Side-chain substitutions at the interface of a nanobody with Tim21

The target was the mitochondrial import inner membrane translocase subunit Tim21 from rosids, or possibly one domain of it: MFVAGYKIFNKALKRVQDDAQVRMRVGYPITGYGQESRNRAARQRIPNRIWHDEEGVEHVEVNFYIRGPHGAGKVFAEMFNDQADKQWKYTYLIVQIQAPSQAQLILESYLPSYNAAN

The starting binder was a nanobody (VHH): QVQLQESGGGLVQPGGSLRLSCSASGSRHVRLVDGWYRQALGKQRELVANIDMDYEPKYIDSVKGRFTISRDNAKNMVYLQMNSLKPEDTAVYFCNARIISLSGGPENYDYWGQGTQVTVSS

Computed backbone of the complex, before any changes:
Amino acid sequence: MFVAGYKIFNKALKRVQDDAQVRMRVGYPITGYGQESRNRAARQRIPNRIWHDEEGVEHVEVNFYIRGPHGAGKVFAEMFNDQADKQWKYTYLIVQIQAPSQAQLILESYLPSYNAAN
Amino acid sequence: QVQLQESGGGLVQPGGSLRLSCSASGSRHVRLVDGWYRQALGKQRELVANIDMDYEPKYIDSVKGRFTISRDNAKNMVYLQMNSLKPEDTAVYFCNARIISLSGGPENYDYWGQGTQVTVSS
């Protein structure tokens, strides 16, 4: 059971589905899936990796495809469970629009504290 | 930015094994594709193995069943396990990653290591 991977996929997909720039480029509604396959079960398998860093923080990486009425793309997401508040936060959320024209959107990013600004 | 460094090359007898490692500094960057390429003397650089976003390893036919690519996210390492080595596997091996910077420039970057020599001979 990959509960953490499914949870992070759902969070990332919802954020992508709600993004105005993604909607403008691929349309709405937007569906998410894990593989390019005509097999429905295979499409719903979301590639993921789960690991703990040196400080014991849990990280979840998910990759998936999206498709809307006017276009399609790939999504790359990683979240970590912040030990300070036990909430999942994005390391990154990136959408690569593949159709109708190529574009790369960085929807979320977390910079280490040495890059933080007021 | 991101720097790739290979290690683990060397001289080995036919039938032997080597494990190549590729370290990447700047682990907060997104790795879209990880790959190993090789270039034998007098030949063009060729893909050997890669891992794409589906995490499914892919290999050229001549190494299938003998080589295994893997990624360790916690250590930010990519490996190429090479078993049953043959003289025709002799080449300089390069790790490659397509990476997105998270610090401002959204462009994809194609990063290469400096290469590590693998020599298979008696």
């Amino acid at each position: 059971m990959f509960v953490a991977g499914y949870k992070i996929f759902n969070k990332a997909l919802k954020r992508v589905q709600d993004d105005a720039q993604v909607r403008m480029r691929v349309g709405y509604p937007i569906t998410g899936y894990g593989q390019e396959s005509r097999n429905r079960a295979a499409r719903q398998r979301i590639p993921n990796r789960i690991w703990h860093d040196e400080e014991g923080v849990e990280h979840v990486e998910v990759n998936f495809y999206i498709r809307g009425p006017h276009g399609a793309g790939k999504v790359f997401a990683e979240m970590f469970n912040d030990q300070a508040d036990k909430q999942w936060k994005y390391t990154y959320l990136i959408v690569q629009i593949q159709a109708p024209s190529q574009a790369q959107l960085i929807l979320e990013s977390y910079l280490p504290s040495y890059n933080a600004a007021n | 930015q991101v720097q790739l460094q290979e290690s683990g090359g060397g001289l080995v007898q036919p039938g032997g094994s080597l494990r190549l490692s590729c370290s990447a500094s700047g682990s907060r960057h997104v790795r879209l594709v990880d790959g190993w390429y090789r270039q034998a003397l007098g030949k063009q650089r060729e893909l050997v193995a890669n891992i794409d976003m589906d995490y499914e390893p892919k290999y050229i036919d001549s190494v299938k069943g003998r080589f295994t690519i893997s990624r360790d996210n916690a250590k930010n390492m990519v490996y190429l396990q090479m078993n049953s080595l043959k003289p025709e596997d002799t080449a300089v091996y390069f790790c490659n990653a397509r990476i997105i910077s998270l610090s401002g420039g959204p462009e994809n970057y194609d990063y290469w290591g400096q290469g590590t020599q693998v020599t298979v001979s008696s």

The site lay mainly on the target's strands. In the starting model, binder M53 and Y55 in CDR2 covered the region around target E61, N63, Y65 and F76. V30 and L32 in CDR1 met target F76, Y92 and I94, while CDR3 reached Y92, I94 and Q104. Framework residues N73 and A74 rested against target W51.

Residues are numbered sequentially along each chain, not by an antibody scheme. All structures were computed, and every statement about binding is a prediction from a modelled interface, not a measurement. Each round altered the best design so far, called the template, and was judged against it.

Round 1 combined D54F in CDR2 with I100L in CDR3, and the variant was predicted to bind better. Whereas the aspartate had only grazed target P47, the phenylalanine lay against N63, F64 and Y65. L100 kept the contacts with target I94 and Q104 and added I106. Either substitution could have helped by burying more surface, and both entered the template.

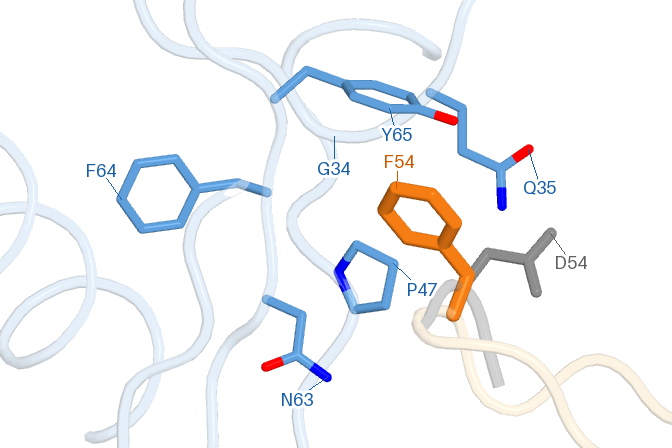
D54F, with the old side chain in gray, the new one in orange and target residues including P47, N63, F64 and Y65 in blue. The close-ups each come from a single predicted structure, whose polar contacts are dashed; the text counts only contacts that most of the models share.

In round 2, P106H and E107L in CDR3 made predicted binding weaker. The histidine touched target I106, but the proline's backbone hydrogen bond to Q104 was gone, as was the packing of binder N73 against target W51. Position 107 had no lasting contact in either form. The lost interactions may have outweighed the new ones, and the pair was discarded.

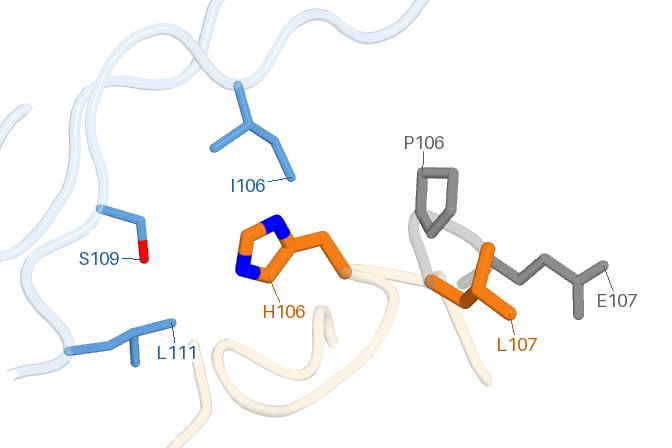
P106H and E107L near target I106, S109 and L111, with the old binder laid onto the new pose.

Round 3 introduced F54Y and E107P, giving a design predicted to bind far worse. It could not be placed reliably on the target, so no contacts showed whether the added hydroxyl or the proline's backbone constraint was responsible.

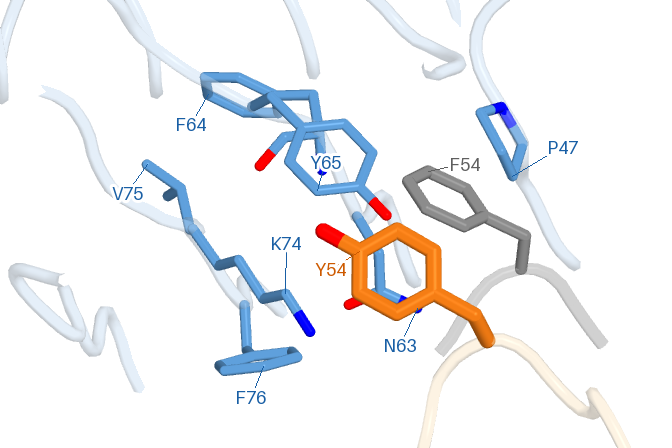
F54Y beside target N63, F64, Y65, K74 and F76.

With L32M in CDR1, the round 4 design was predicted to bind more tightly. Both side chains leaned on target F76, so the contacts did not explain the gain, although the flexible methionine may have fitted the ring more closely. M32 was carried forward.

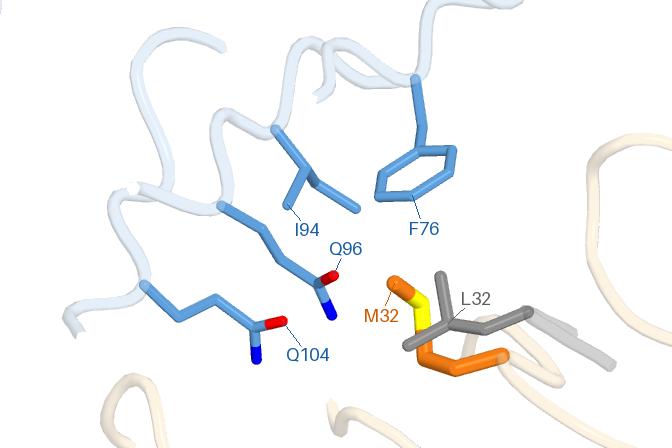
L32M with target F76, I94, Q96 and Q104.

Round 5 paired F54L with S101R in CDR3, and predicted binding was far weaker. In the template, F54 spanned target N63, F64, Y65, K74 and F76, whereas the leucine only skimmed N63, Y65 and F76. The arginine found no steady partner, where the serine had brushed target I106. Lost packing was a plausible cause, but the arginine may also have contributed.

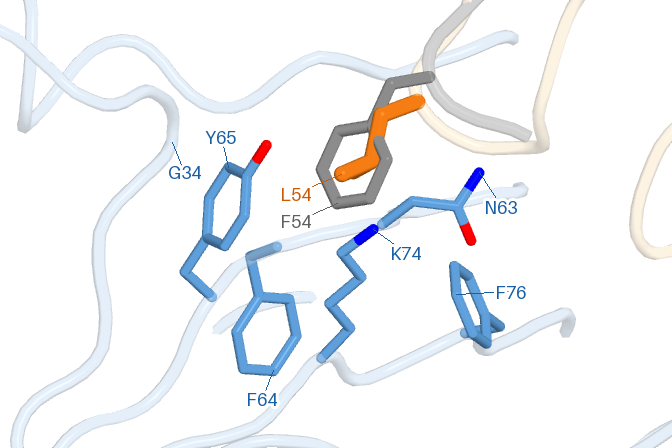
F54L among target N63, F64, Y65, K74 and F76.

F54L alone, in round 6, was predicted to bind worse. The leucine held on to target N63 and Y65 but gave up F64, K74 and F76. This suggested that hydrophobicity was not enough, and that the patch suited the breadth of a flat ring.

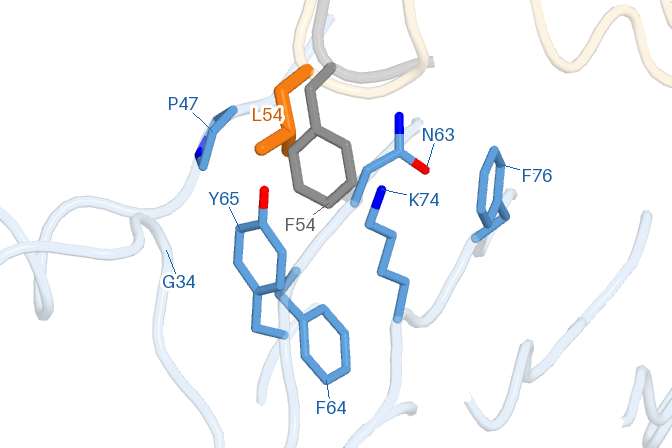
F54L with target P47, N63, F64, Y65, K74 and F76.

Round 7 tested P106N, which weakened predicted binding. The asparagine formed hydrogen bonds with target Q104, including its backbone, and touched I106. In CDR1, however, binder R28 lost its hydrogen bond to target S109, and binder V30 came away from target I94. These distant losses may have outweighed the local gain, and the template was kept.

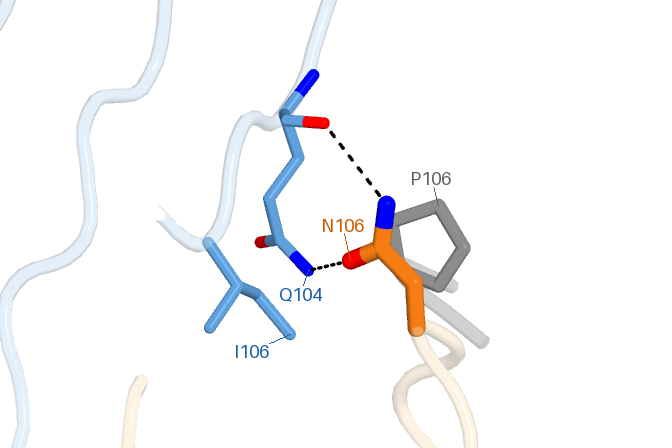
P106N next to target Q104 and I106.

In round 8, M53R in CDR2 together with P106N was predicted to bind better. Like the methionine, the arginine lay against target N63 and F76 and hydrogen-bonded to N63, but it added a salt bridge with E61 and a hydrogen bond to Y92. N106 retained the backbone hydrogen bond to target Q104 and touched I106. Elsewhere, binder Y55 left target R49 and bonded to Y65, while binder R71 came near the like charge of R49.

Because P106N alone had been unfavorable, the gain pointed to M53R, probably because arginine combines a long stem for packing with a charged tip suited to E61. Both substitutions passed into the template.

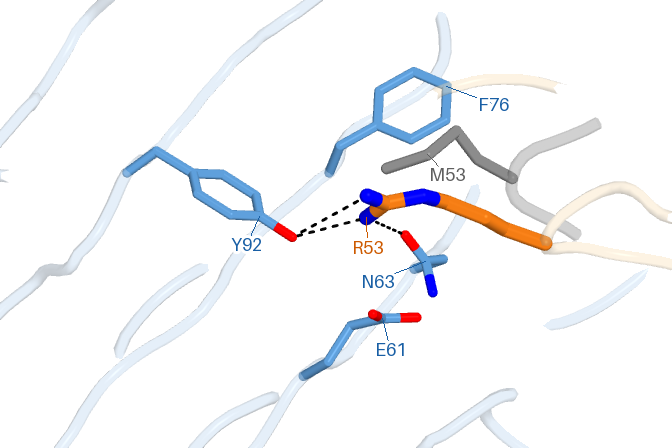
M53R with target E61, N63, F76 and Y92.

Round 9 made L100Y and E107H in CDR3, and the result was predicted to bind far more weakly. L100 had sat against target I94, Q104 and I106, while E107 had scarcely reached Q104. No dependable arrangement emerged for the variant, leaving the cause unresolved.

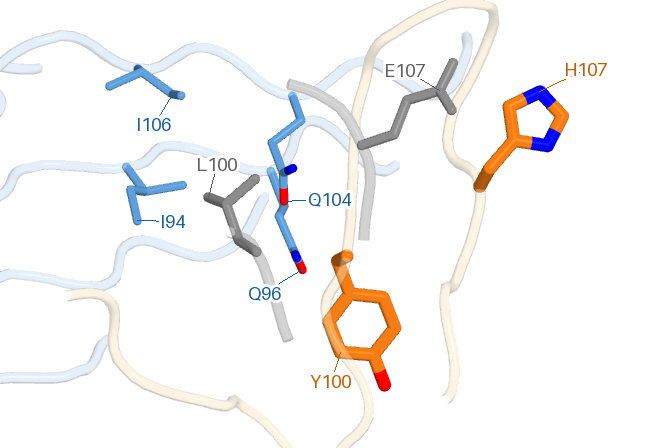
L100Y and E107H laid onto the earlier design's pose, near target I94, Q96, Q104 and I106.

The round 10 variant, with R28H in CDR1 and F54D, was predicted to bind worse. The histidine bonded to the backbone of target Y110, replacing the arginine's contacts with L111 and P112. The aspartate exchanged the ring's broad packing for a salt bridge with target K74, and the binder shifted. The new polar contacts apparently did not repay the combined losses.

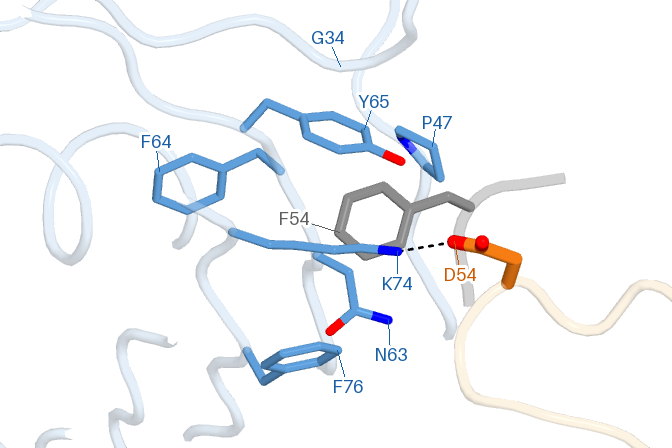
F54D beside target N63, F64, Y65, K74 and F76.

Round 11 brought G26S in CDR1 and F54A, with far weaker predicted binding. The backbone hydrogen bond between binder G26 and target Y114 disappeared, and the alanine reached only target F76. The binder moved, and its R53 lost hold of target N63. Removing the ring, restricting the backbone at position 26, or both could have accounted for this.

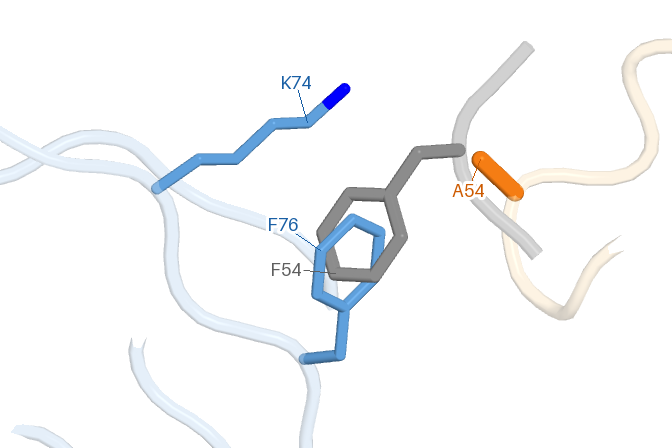
F54A near target K74 and F76, with the old binder laid onto the new pose.

In round 12, F54L was applied to the template that now carried R53 and N106, and it was predicted to bind far worse. The model gave no trustworthy placement from which to read contacts, but the direction agreed with round 6.

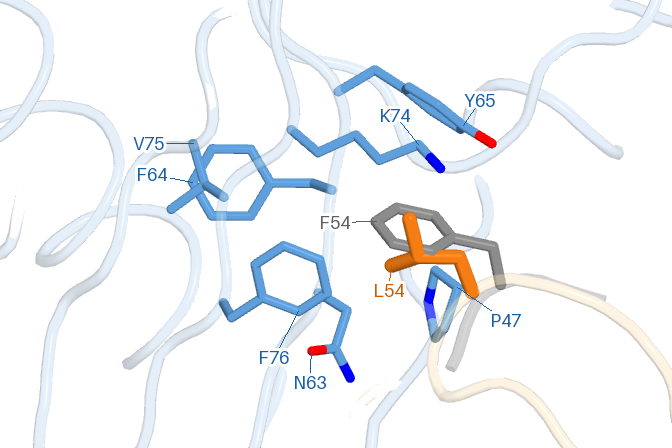
F54L laid onto the earlier design's pose, among target N63, F64, Y65, K74 and F76.

Round 13 changed neighboring CDR2 residues, F54S and Y55T, and predicted binding fell steeply. The serine made only glancing contact with target Y65 and K74, and the threonine lost the tyrosine's hydrogen bond to Y65. Binder R53 also parted from target N63. The small polar side chains were probably too short to cover this surface.

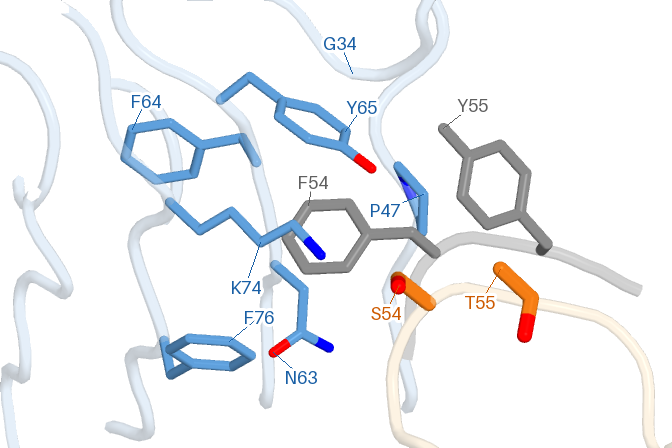
F54S and Y55T with target P47, N63, Y65, K74 and F76.

After I51V in CDR2, the round 14 design was predicted to bind about as well as the template. The isoleucine had hardly touched target R49, and the valine had no steady contact, consistent with a peripheral position. The substitution was not adopted.

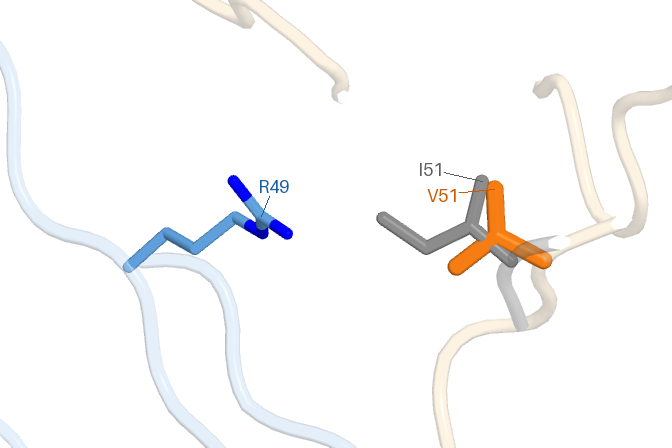
I51V near target R49.

Round 15 combined F54E with Y55K and was predicted to bind far more weakly. Charged side chains replaced the packed phenyl ring and the tyrosine bonded to target Y65. Lost aromatic surface was a possible reason, but the modelled complex was too uncertain to confirm it.

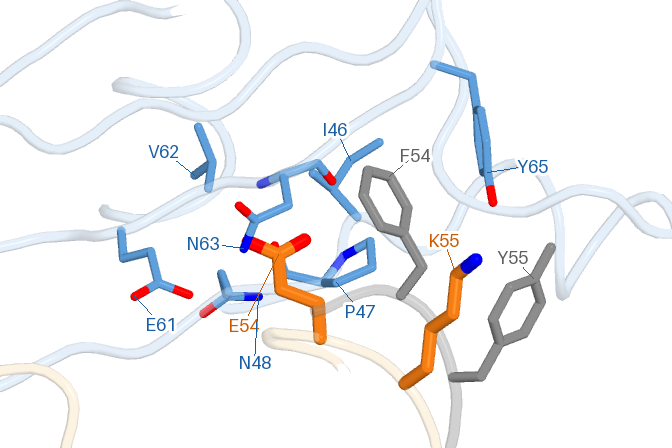
F54E and Y55K laid onto the earlier design's pose, near target P47, E61, N63 and Y65.

In round 16, L100Y by itself was predicted to bind far worse. No reliable binding geometry was found. Since both isoleucine and leucine had fitted against target I94 and Q104, the tyrosine may have been too bulky there.

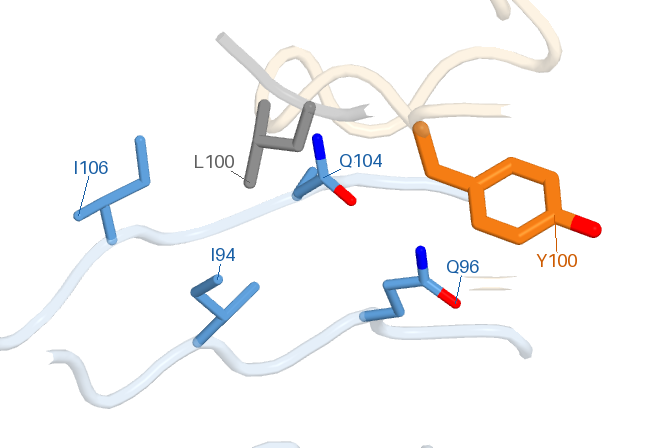
L100Y laid onto the earlier design's pose, beside target I94, Q96, Q104 and I106.

Round 17 introduced L102Q in CDR3, which made predicted binding far weaker. The leucine had rested on target I106 and L111, and the variant could not be positioned with confidence. A polar amide presumably suited these nonpolar neighbors poorly.

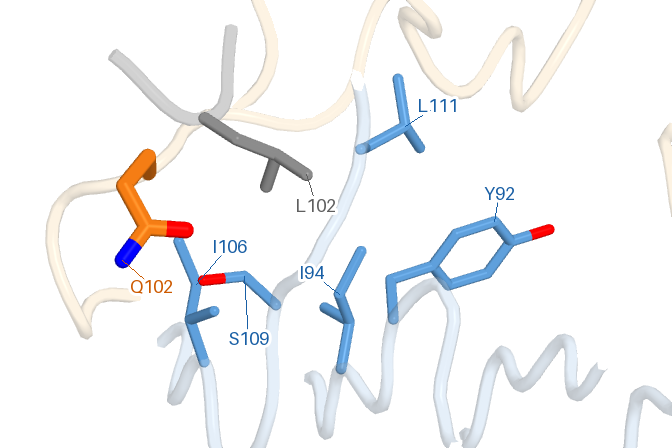
L102Q laid onto the earlier design's pose, near target Y92, I94, I106 and L111.

The best design overall was that of round 8, which carried L32M, M53R, D54F, I100L and P106N and was predicted to bind far better than the starting nanobody: QVQLQESGGGLVQPGGSLRLSCSASGSRHVRMVDGWYRQALGKQRELVANIDRFYEPKYIDSVKGRFTISRDNAKNMVYLQMNSLKPEDTAVYFCNARILSLSGGNENYDYWGQGTQVTVSS

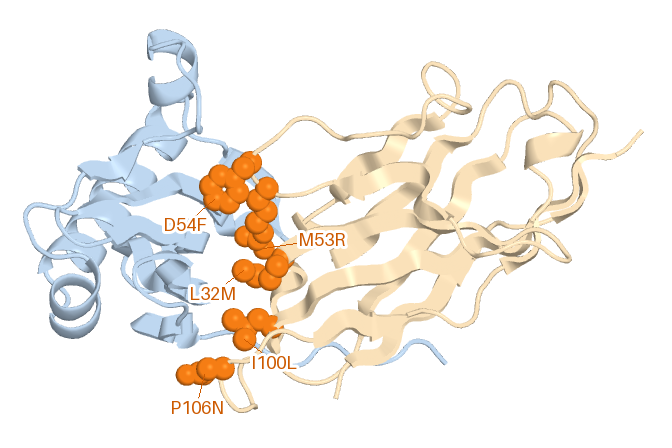
The final complex, with the target in pale blue, the binder in pale orange and the side chains that differ from the start as orange spheres.

In this confidently modelled interface, the predictions favored a CDR2 that joined polar contacts to broad packing. That meant arginine at binder position 53, facing target E61, N63 and Y92, and phenylalanine at 54, across target N63, F64, Y65, K74 and F76. They also favored aliphatic side chains in CDR3, with leucines at 100 and 102 covering target I94, I106 and L111, and methionine at 32 against target F76. Binder G26, R28 and Y55 supplied hydrogen bonds that seemed worth preserving, although none was substituted alone, and N106 showed no benefit of its own.

The clearest choices to avoid, according to the predictions, were leucine at 54, tyrosine at 100 and glutamine at 102. Small, charged or hydroxyl-bearing replacements for F54 were also accompanied by weaker predicted binding, though always alongside another substitution.